# Nanobody recognition of a Bacteroidaceae XRE family regulator

Target, an XRE family transcriptional regulator from Bacteroidaceae (possibly one domain of it): MIHIGQLIESELHRQERSVSWFAQKLCCERTNVYSIFKRKSIDTALLIRICQILHYDFFAVYSLKLEIKDQVATNPVQ

Starting nanobody, numbered sequentially along the chain: DVQLQASGGGSVQAGGSLRLSCVASQNIDGFSVLGWYRQVPGSQRERVALIFNYGDVEAGSVEGRFTISRDNAKNSIYLQMNNLKPEDSAVYYCRAHRMGQYWGQGTQVTVSS

In silico complex, binder last:
Amino acid sequence: MIHIGQLIESELHRQERSVSWFAQKLCCERTNVYSIFKRKSIDTALLIRICQILHYDFFAVYSLKLEIKDQVATNPVQ
Amino acid sequence: DVQLQASGGGSVQAGGSLRLSCVASQNIDGFSVLGWYRQVPGSQRERVALIFNYGDVEAGSVEGRFTISRDNAKNSIYLQMNNLKPEDSAVYYCRAHRMGQYWGQGTQVTVSS
Repeated sequence: MIHIGQLIESELHRQERSVSWFAQKLCCERTNVYSIFKRKSIDTALLIRICQILHYDFFAVYSLKLEIKDQVATNPVQ
Repeated sequence: DVQLQASGGGSVQAGGSLRLSCVASQNIDGFSVLGWYRQVPGSQRERVALIFNYGDVEAGSVEGRFTISRDNAKNSIYLQMNNLKPEDSAVYYCRAHRMGQYWGQGTQVTVSS
């Protein structure tokens, strides 16, 4: 199962960004950031903001988990 | 911009093995999903195997015969293909996703009976 909070925390750490920095970008308290890391689900509106802040497409994890072969059958981008 | 270069294709007899490689121009530890797809002329592209940044691996219809792996130090992902069958003949594409998707140029695998 996807644990979105763990994925966000891992990416924040990989980018070497602090919780304080992330809280500032999200316009929230540090306690709110720690709460996000514990969640297995979050609002899509919040996830879009997080994707933009971290420049990382977390939605791709969900969409590629789906087996929608007819809809993902695309030509190579070349 | 990220570039992916696939290699390791070729001709092999049924029952044989091949190992595909895909080298990225950047560190692969920052991609949410890495994987291999294949396409036979006249058909839609088929998912072969994916590896997610949290460690999960998902294999398609070739379950049990193909193994995806990664080597972050070499910025590479691999597809080990065992017990190859003629129906595995296709162009194999590597894929990486972060804030967009990136595809390799493809490597041809041809399995003869």

All structures and outcomes here are computed predictions, untested by experiment.

1. When S32→L/V33→T is modeled in CDR1, the complex is destabilized relative to the starting design. Neither sequence settles into a reliable binding position, so there are no contacts to explain the difference. The start remains the working design.

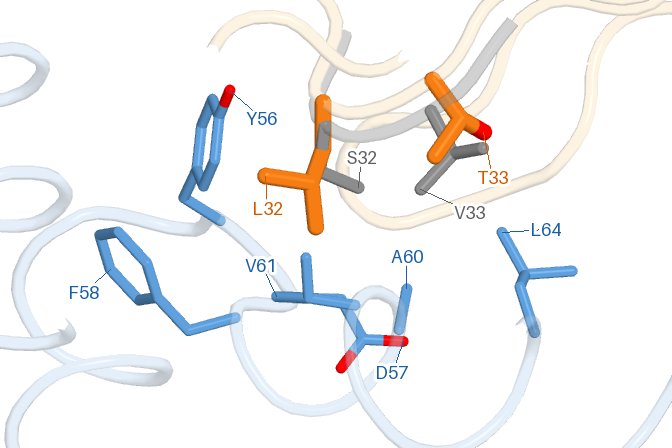
S32→L/V33→T near target Y56, A60 and L64, with old side chains gray, new ones orange and target residues blue. The close-ups each come from a single predicted structure, whose polar contacts are dashed; the discussion ignores those that don't recur across predictions.

2. Under S32→V alone, predicted affinity goes up sharply. The binder now docks in a defined way, with V32 resting against target Y56 and D57. Trading a hydroxyl for a compact, branched hydrocarbon probably gives CDR1 a snug nonpolar contact beside the tyrosine ring. This mutant becomes the working design.

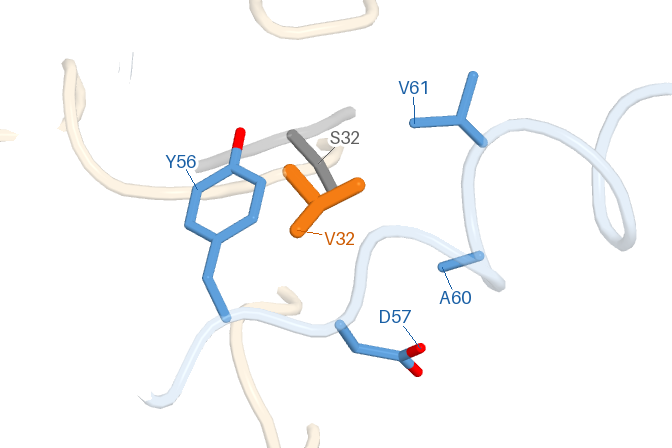
S32→V beside target Y56, D57, A60 and V61.

3. Computed affinity following V33→T/R98→H decreases against the working design. Binder residue 33 touches target L64 either way. In CDR3, R98 lies against target Y56 and forms a backbone-to-backbone hydrogen bond with target D57, whereas histidine only grazes target H55 and D57. The binder shifts, gaining one hydrogen bond and losing another. The weakened CDR3 contact may outweigh removing a positive charge near target R14, though the swaps are not separated.

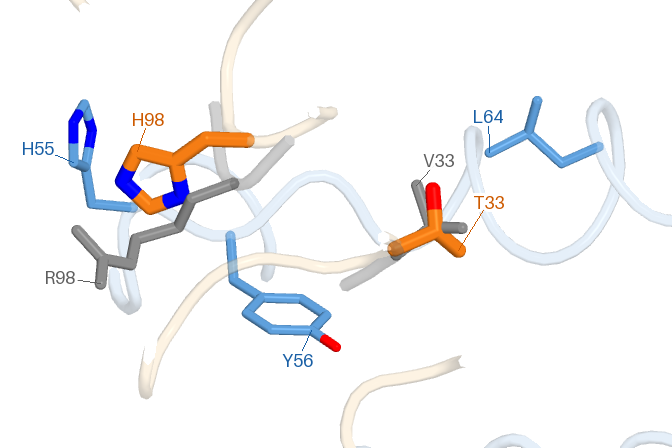
V33→T/R98→H with target H55, Y56 and L64.

4. When V32→E is modeled, the complex is strongly destabilized, and no dependable docking remains. Valine sits against target Y56 and D57, so glutamate would bring a negative charge close to an aspartate and into a partly buried site. Repulsion and the cost of shedding water are both plausible causes.

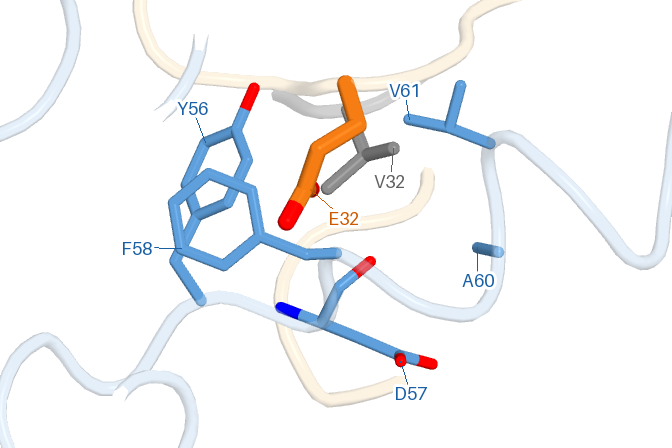
V32→E, laid onto the earlier pose, near target Y56, D57 and A60.

5. Under F52→D/R98→M, predicted affinity goes down steeply and the binding position becomes uncertain. F52, in CDR2, covers target V61, L64 and K65, a largely nonpolar surface ill suited to a short carboxylate. Methionine also replaces the arginine that lies along target Y56. Either swap could be responsible.

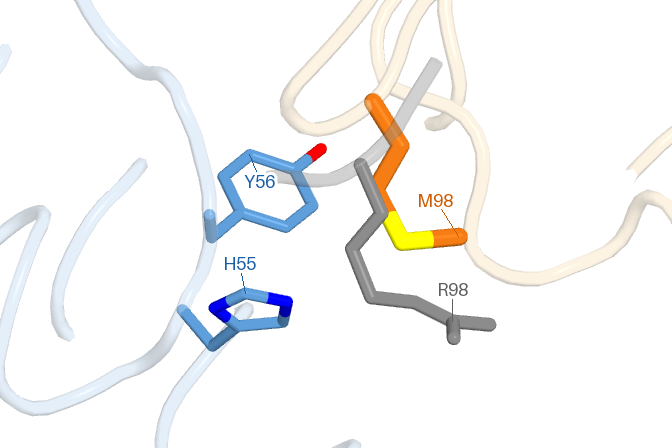
R98→M near target H55 and Y56.

6. Modeled affinity following R98→K/M99→D decreases greatly, again with no well-defined complex. Lysine keeps the charge of R98 but lacks its flat guanidinium group. M99 spreads across target H55, Y56 and D57, and aspartate would replace that flexible, nonpolar contact with a charge that target D57 may repel.

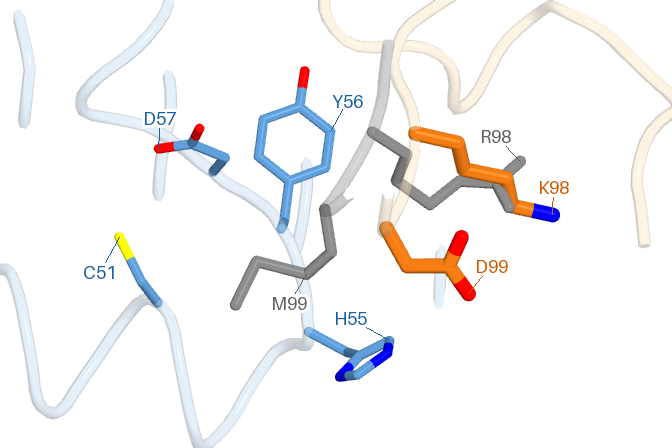
R98→K/M99→D, laid onto the earlier pose, near target C51, H55, Y56 and D57.

7. When G30→S/L50→Y is modeled, the complex is stabilized. The swapped positions keep their partners: residue 30 skims target R14 and Y56, and residue 50 meets target L64. Around them, binder R47 trades a hydrogen bond to the backbone of target L64 for packing on that residue. Binder Y54 leaves target V61, reaches S10 and hydrogen-bonds to E11, while binder N53 loses its bond to target Y56. The gain may come from this rearrangement, and both swaps enter the working design.

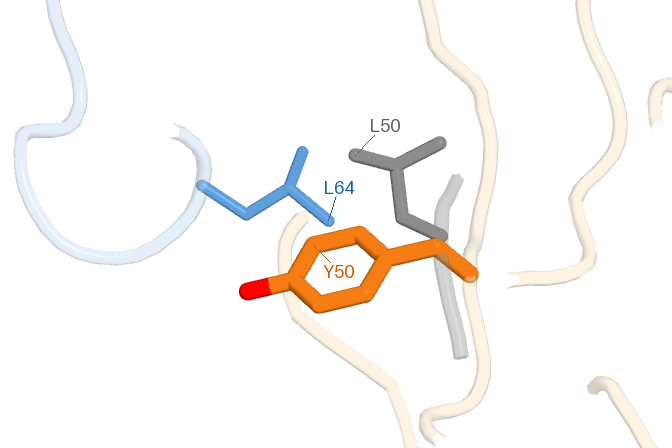
L50→Y beside target L64.

8. Under N53→M/Y54→I, computed affinity goes up. N53 only brushes target Y56, and M53 has no lasting contact. I54 keeps the tyrosine's packing on target L7 and Y56 but gives up target S10 and E11, hydrogen bond included. The binder repositions, V32 leaves target D57, and the backbone of binder F31 forms a hydrogen bond to target Y56. A smaller hydrophobic residue at 54 may let CDR1 seat better. Both swaps are carried forward.

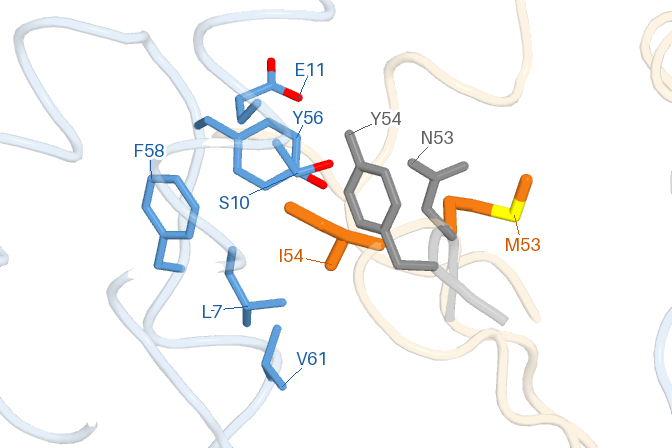
N53→M/Y54→I near target L7, S10, E11 and Y56, with the old binder laid onto the new pose.

9. Predicted affinity following F52→L/E58→Y decreases markedly. Leucine holds target L64 but loses V61. Binder E58 forms a salt bridge with target K65, which neutral tyrosine cannot, and Y58 finds no steady partner. The binder slides, picking up contacts with target L7, V61 and I68 but losing the hydrogen bond from its F31 to target Y56. The broken ion pair is a likely contributor.

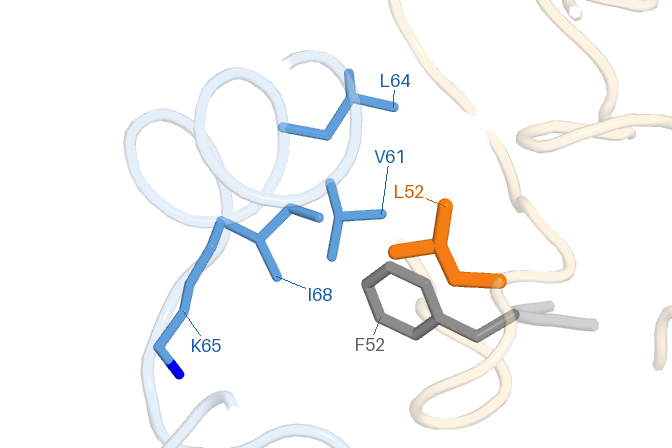
F52→L with target V61, L64, K65 and I68.

10. When R98→D is modeled, the complex is greatly destabilized. The backbone hydrogen bond between residue 98 and target D57 disappears, leaving only a glancing contact, and binder H97 stops packing on that aspartate. A new contact between binder F52 and target K65 does not compensate. This single swap suggests that a side chain can govern a backbone bond, here perhaps because neighboring negative charges push the loop away.

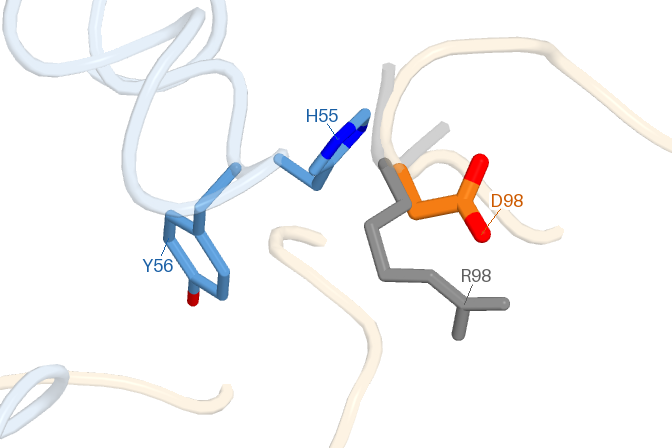
R98→D near target H55 and Y56.

11. Under S30→T/F52→Y, modeled affinity goes down sharply. Both new side chains touch more of the target: T30 settles against R14, and Y52 adds L7 to V61 and L64. But the binder shifts, and despite some other gains, its I54 loses target L7 and Y56 and its Y50 loses target I68. The added bulk seems to displace better contacts than it creates.

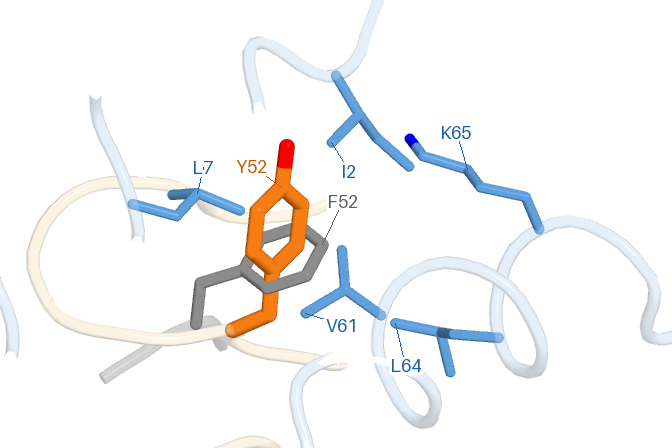
F52→Y near target L7, V61 and L64, with the old binder laid onto the new pose.

12. Computed affinity following F31→I/Y50→K decreases greatly, and the model cannot place the binder reliably. F31 bonds to target Y56 through its backbone, which a β-branched isoleucine could distort. Y50 covers target L64 and I68, where lysine would put a charge on nonpolar helix surface. Their separate effects are unknown.

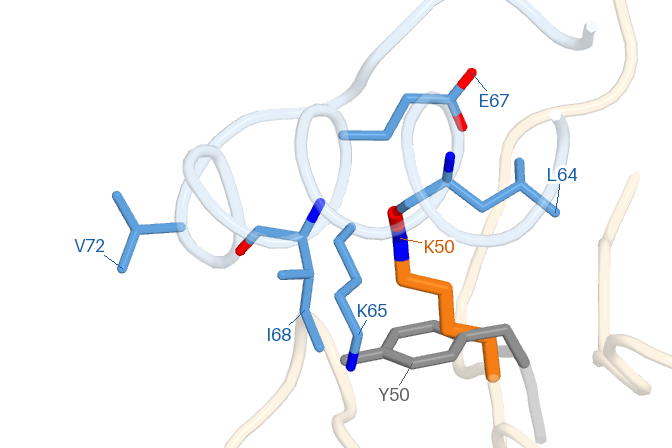
Y50→K near target L64, K65, E67 and I68.

13. When Y50→H/E58→Y/A59→P is modeled, the complex is strongly destabilized. The smaller, more polar H50 scarcely reaches target L64 and loses I68. Y58 again forfeits the salt bridge to target K65, and P59 drops alanine's faint contacts with target N75 and V77. The binder moves, taking its H97 off target A60. Losing two CDR2 anchors together probably explains much of the fall.

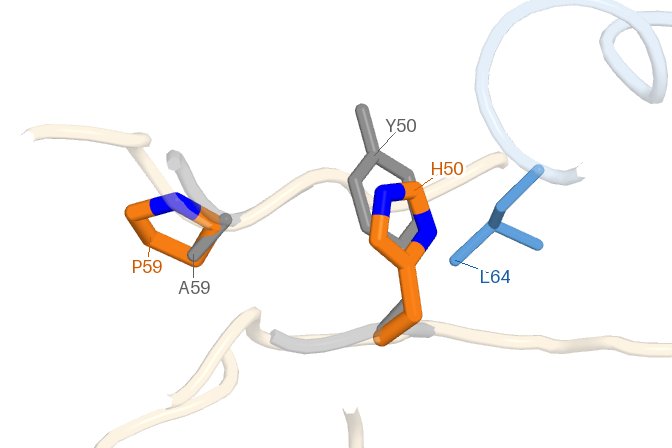
Y50→H/A59→P with target L64, the old binder laid onto the new pose.

14. Under V32→F, predicted affinity goes down steeply and no settled binding position survives. Phenylalanine is nonpolar like valine, so the likely trouble is size: the space beside target Y56 appears too tight for a ring.

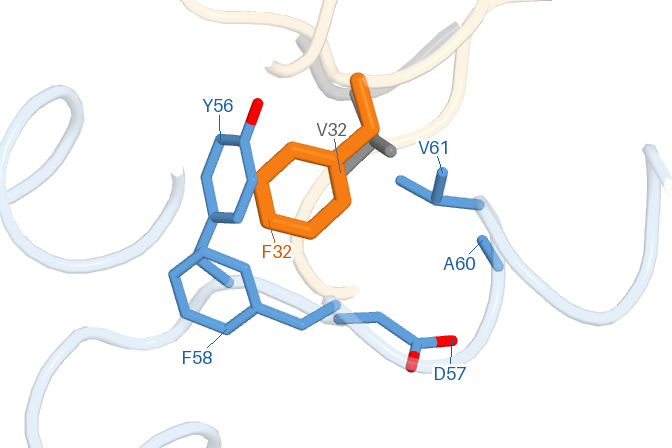
V32→F, laid onto the earlier pose, near target Y56, D57, A60 and V61.

15. Modeled affinity following F52→G/H97→W decreases substantially. Glycine abandons target V61 and L64. W97 keeps histidine's hydrogen bond to target D57 and its contact with A60, but packs on target S63 in place of D57. The binder shifts, making some new contacts while its Y50, I54 and E58 lose target I68, Y56 and K65, respectively. A gap in CDR2 and extra bulk in CDR3 could each disturb the fit.

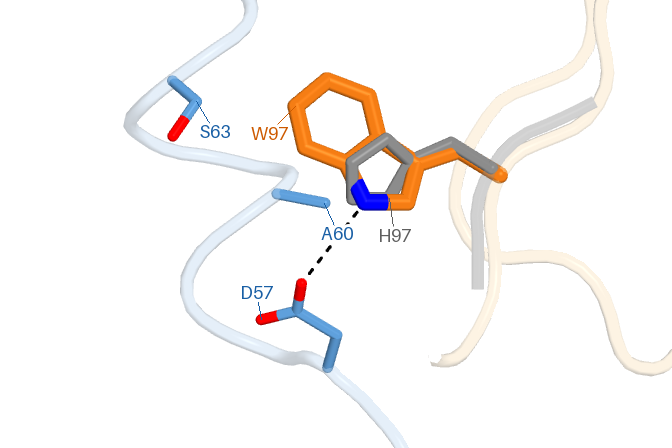
H97→W with target D57, A60 and S63, the old binder laid onto the new pose.

16. When F52→V/D56→T/G100→S is modeled, the complex is stabilized. V52 loses target V61 and only grazes L64, and binder positions 56 and 100 have no steady contact before or after. The gains lie elsewhere: binder V32 reaches target A60, I54 reaches target E11, and M99 reaches target Q52. The smaller residue at 52 may let the loops close in, but no swap can be credited individually. All three join the working design.

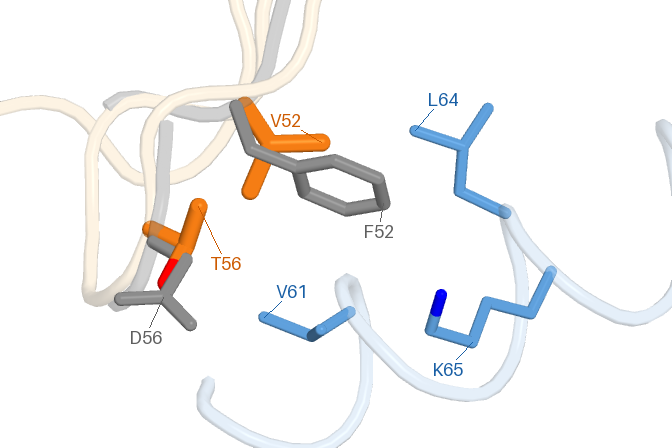
F52→V/D56→T with target V61, L64 and K65.

17. Under V32→L/G55→Y, computed affinity goes down sharply. L32 keeps target Y56, bonds to it through the backbone, and exchanges target A60 for F58 and V61. Y55 merely skims target M1, Q6 and L7. As the binder shifts, its S30 gains a backbone hydrogen bond to target Y56, F31 loses its own, and I54 leaves target E11 and Y56. Leucine may be too long here, consistent with mutants 1 and 14, although the tyrosine could also contribute.

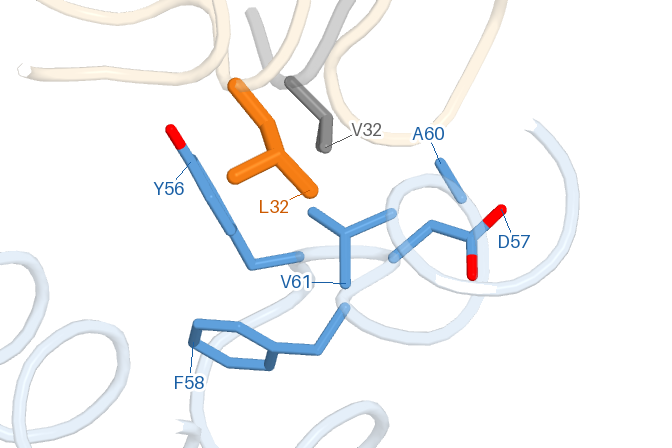
V32→L near target Y56, F58, A60 and V61.

18. Predicted affinity following Y50→G decreases. Without the ring, residue 50 loses target I68 and hardly meets L64. The binder moves, bringing its V33 onto target A60 and V52 onto target V61, but pulling M99 off target C51 and Q52. The tyrosine appears both to cover nonpolar surface and to steady the binder's orientation.

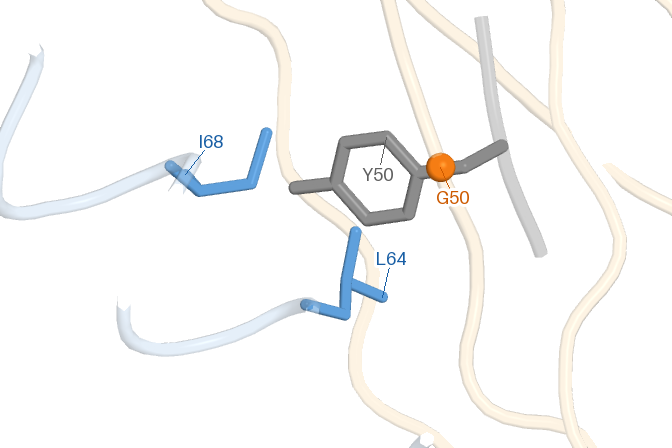
Y50→G beside target L64 and I68.

The best design is mutant 16, which carries G30→S/S32→V/L50→Y/F52→V/N53→M/Y54→I/D56→T/G100→S. It has a confidently modeled interface and is predicted to bind far better than the start.

Its sequence: DVQLQASGGGSVQAGGSLRLSCVASQNIDSFVVLGWYRQVPGSQRERVAYIVMIGTVEAGSVEGRFTISRDNAKNSIYLQMNNLKPEDSAVYYCRAHRMSQYWGQGTQVTVSS

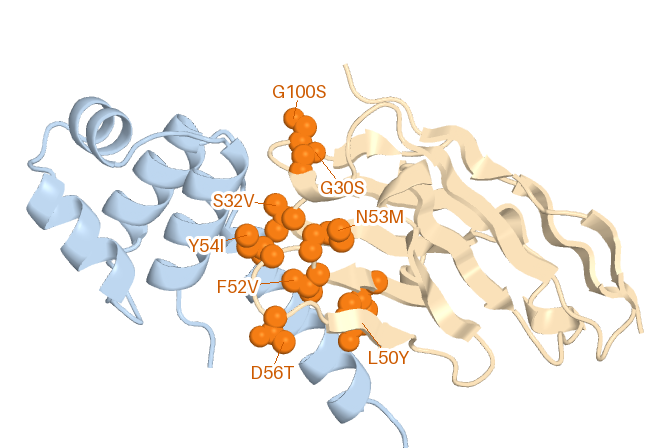
The final complex, with the target pale blue, the binder pale orange and side chains that differ from the start as orange spheres.

The predictions favor a binder that gathers around the target's H55–Y56–D57 loop. They call for a compact nonpolar valine at binder position 32, against target Y56 and A60, with the backbone of F31 bonding to target Y56. In CDR3, they favor H97 and the backbone of R98 hydrogen-bonding to target D57, and a flexible, nonpolar M99 spanning target C51, Q52 and the loop.

On the neighboring helices, the favored partners are an aromatic Y50 over target L64 and I68, V33 on target L64, and an aliphatic I54 against target L7 and E11 as well as Y56. Salt bridges flank this surface, from binder R47 to target E67 and from binder E58 to target K65. Position 52 can be as small as valine, though that was seen only alongside other swaps.

The models disfavor acidic side chains near target D57, residues larger than valine at 32, and removal of the ring at 50. Every mutant that replaces R98 or E58 also has lower predicted affinity, although only R98→D is tested alone. Extra contacts at one position are not favored when they come with a shift that pulls the other anchors away.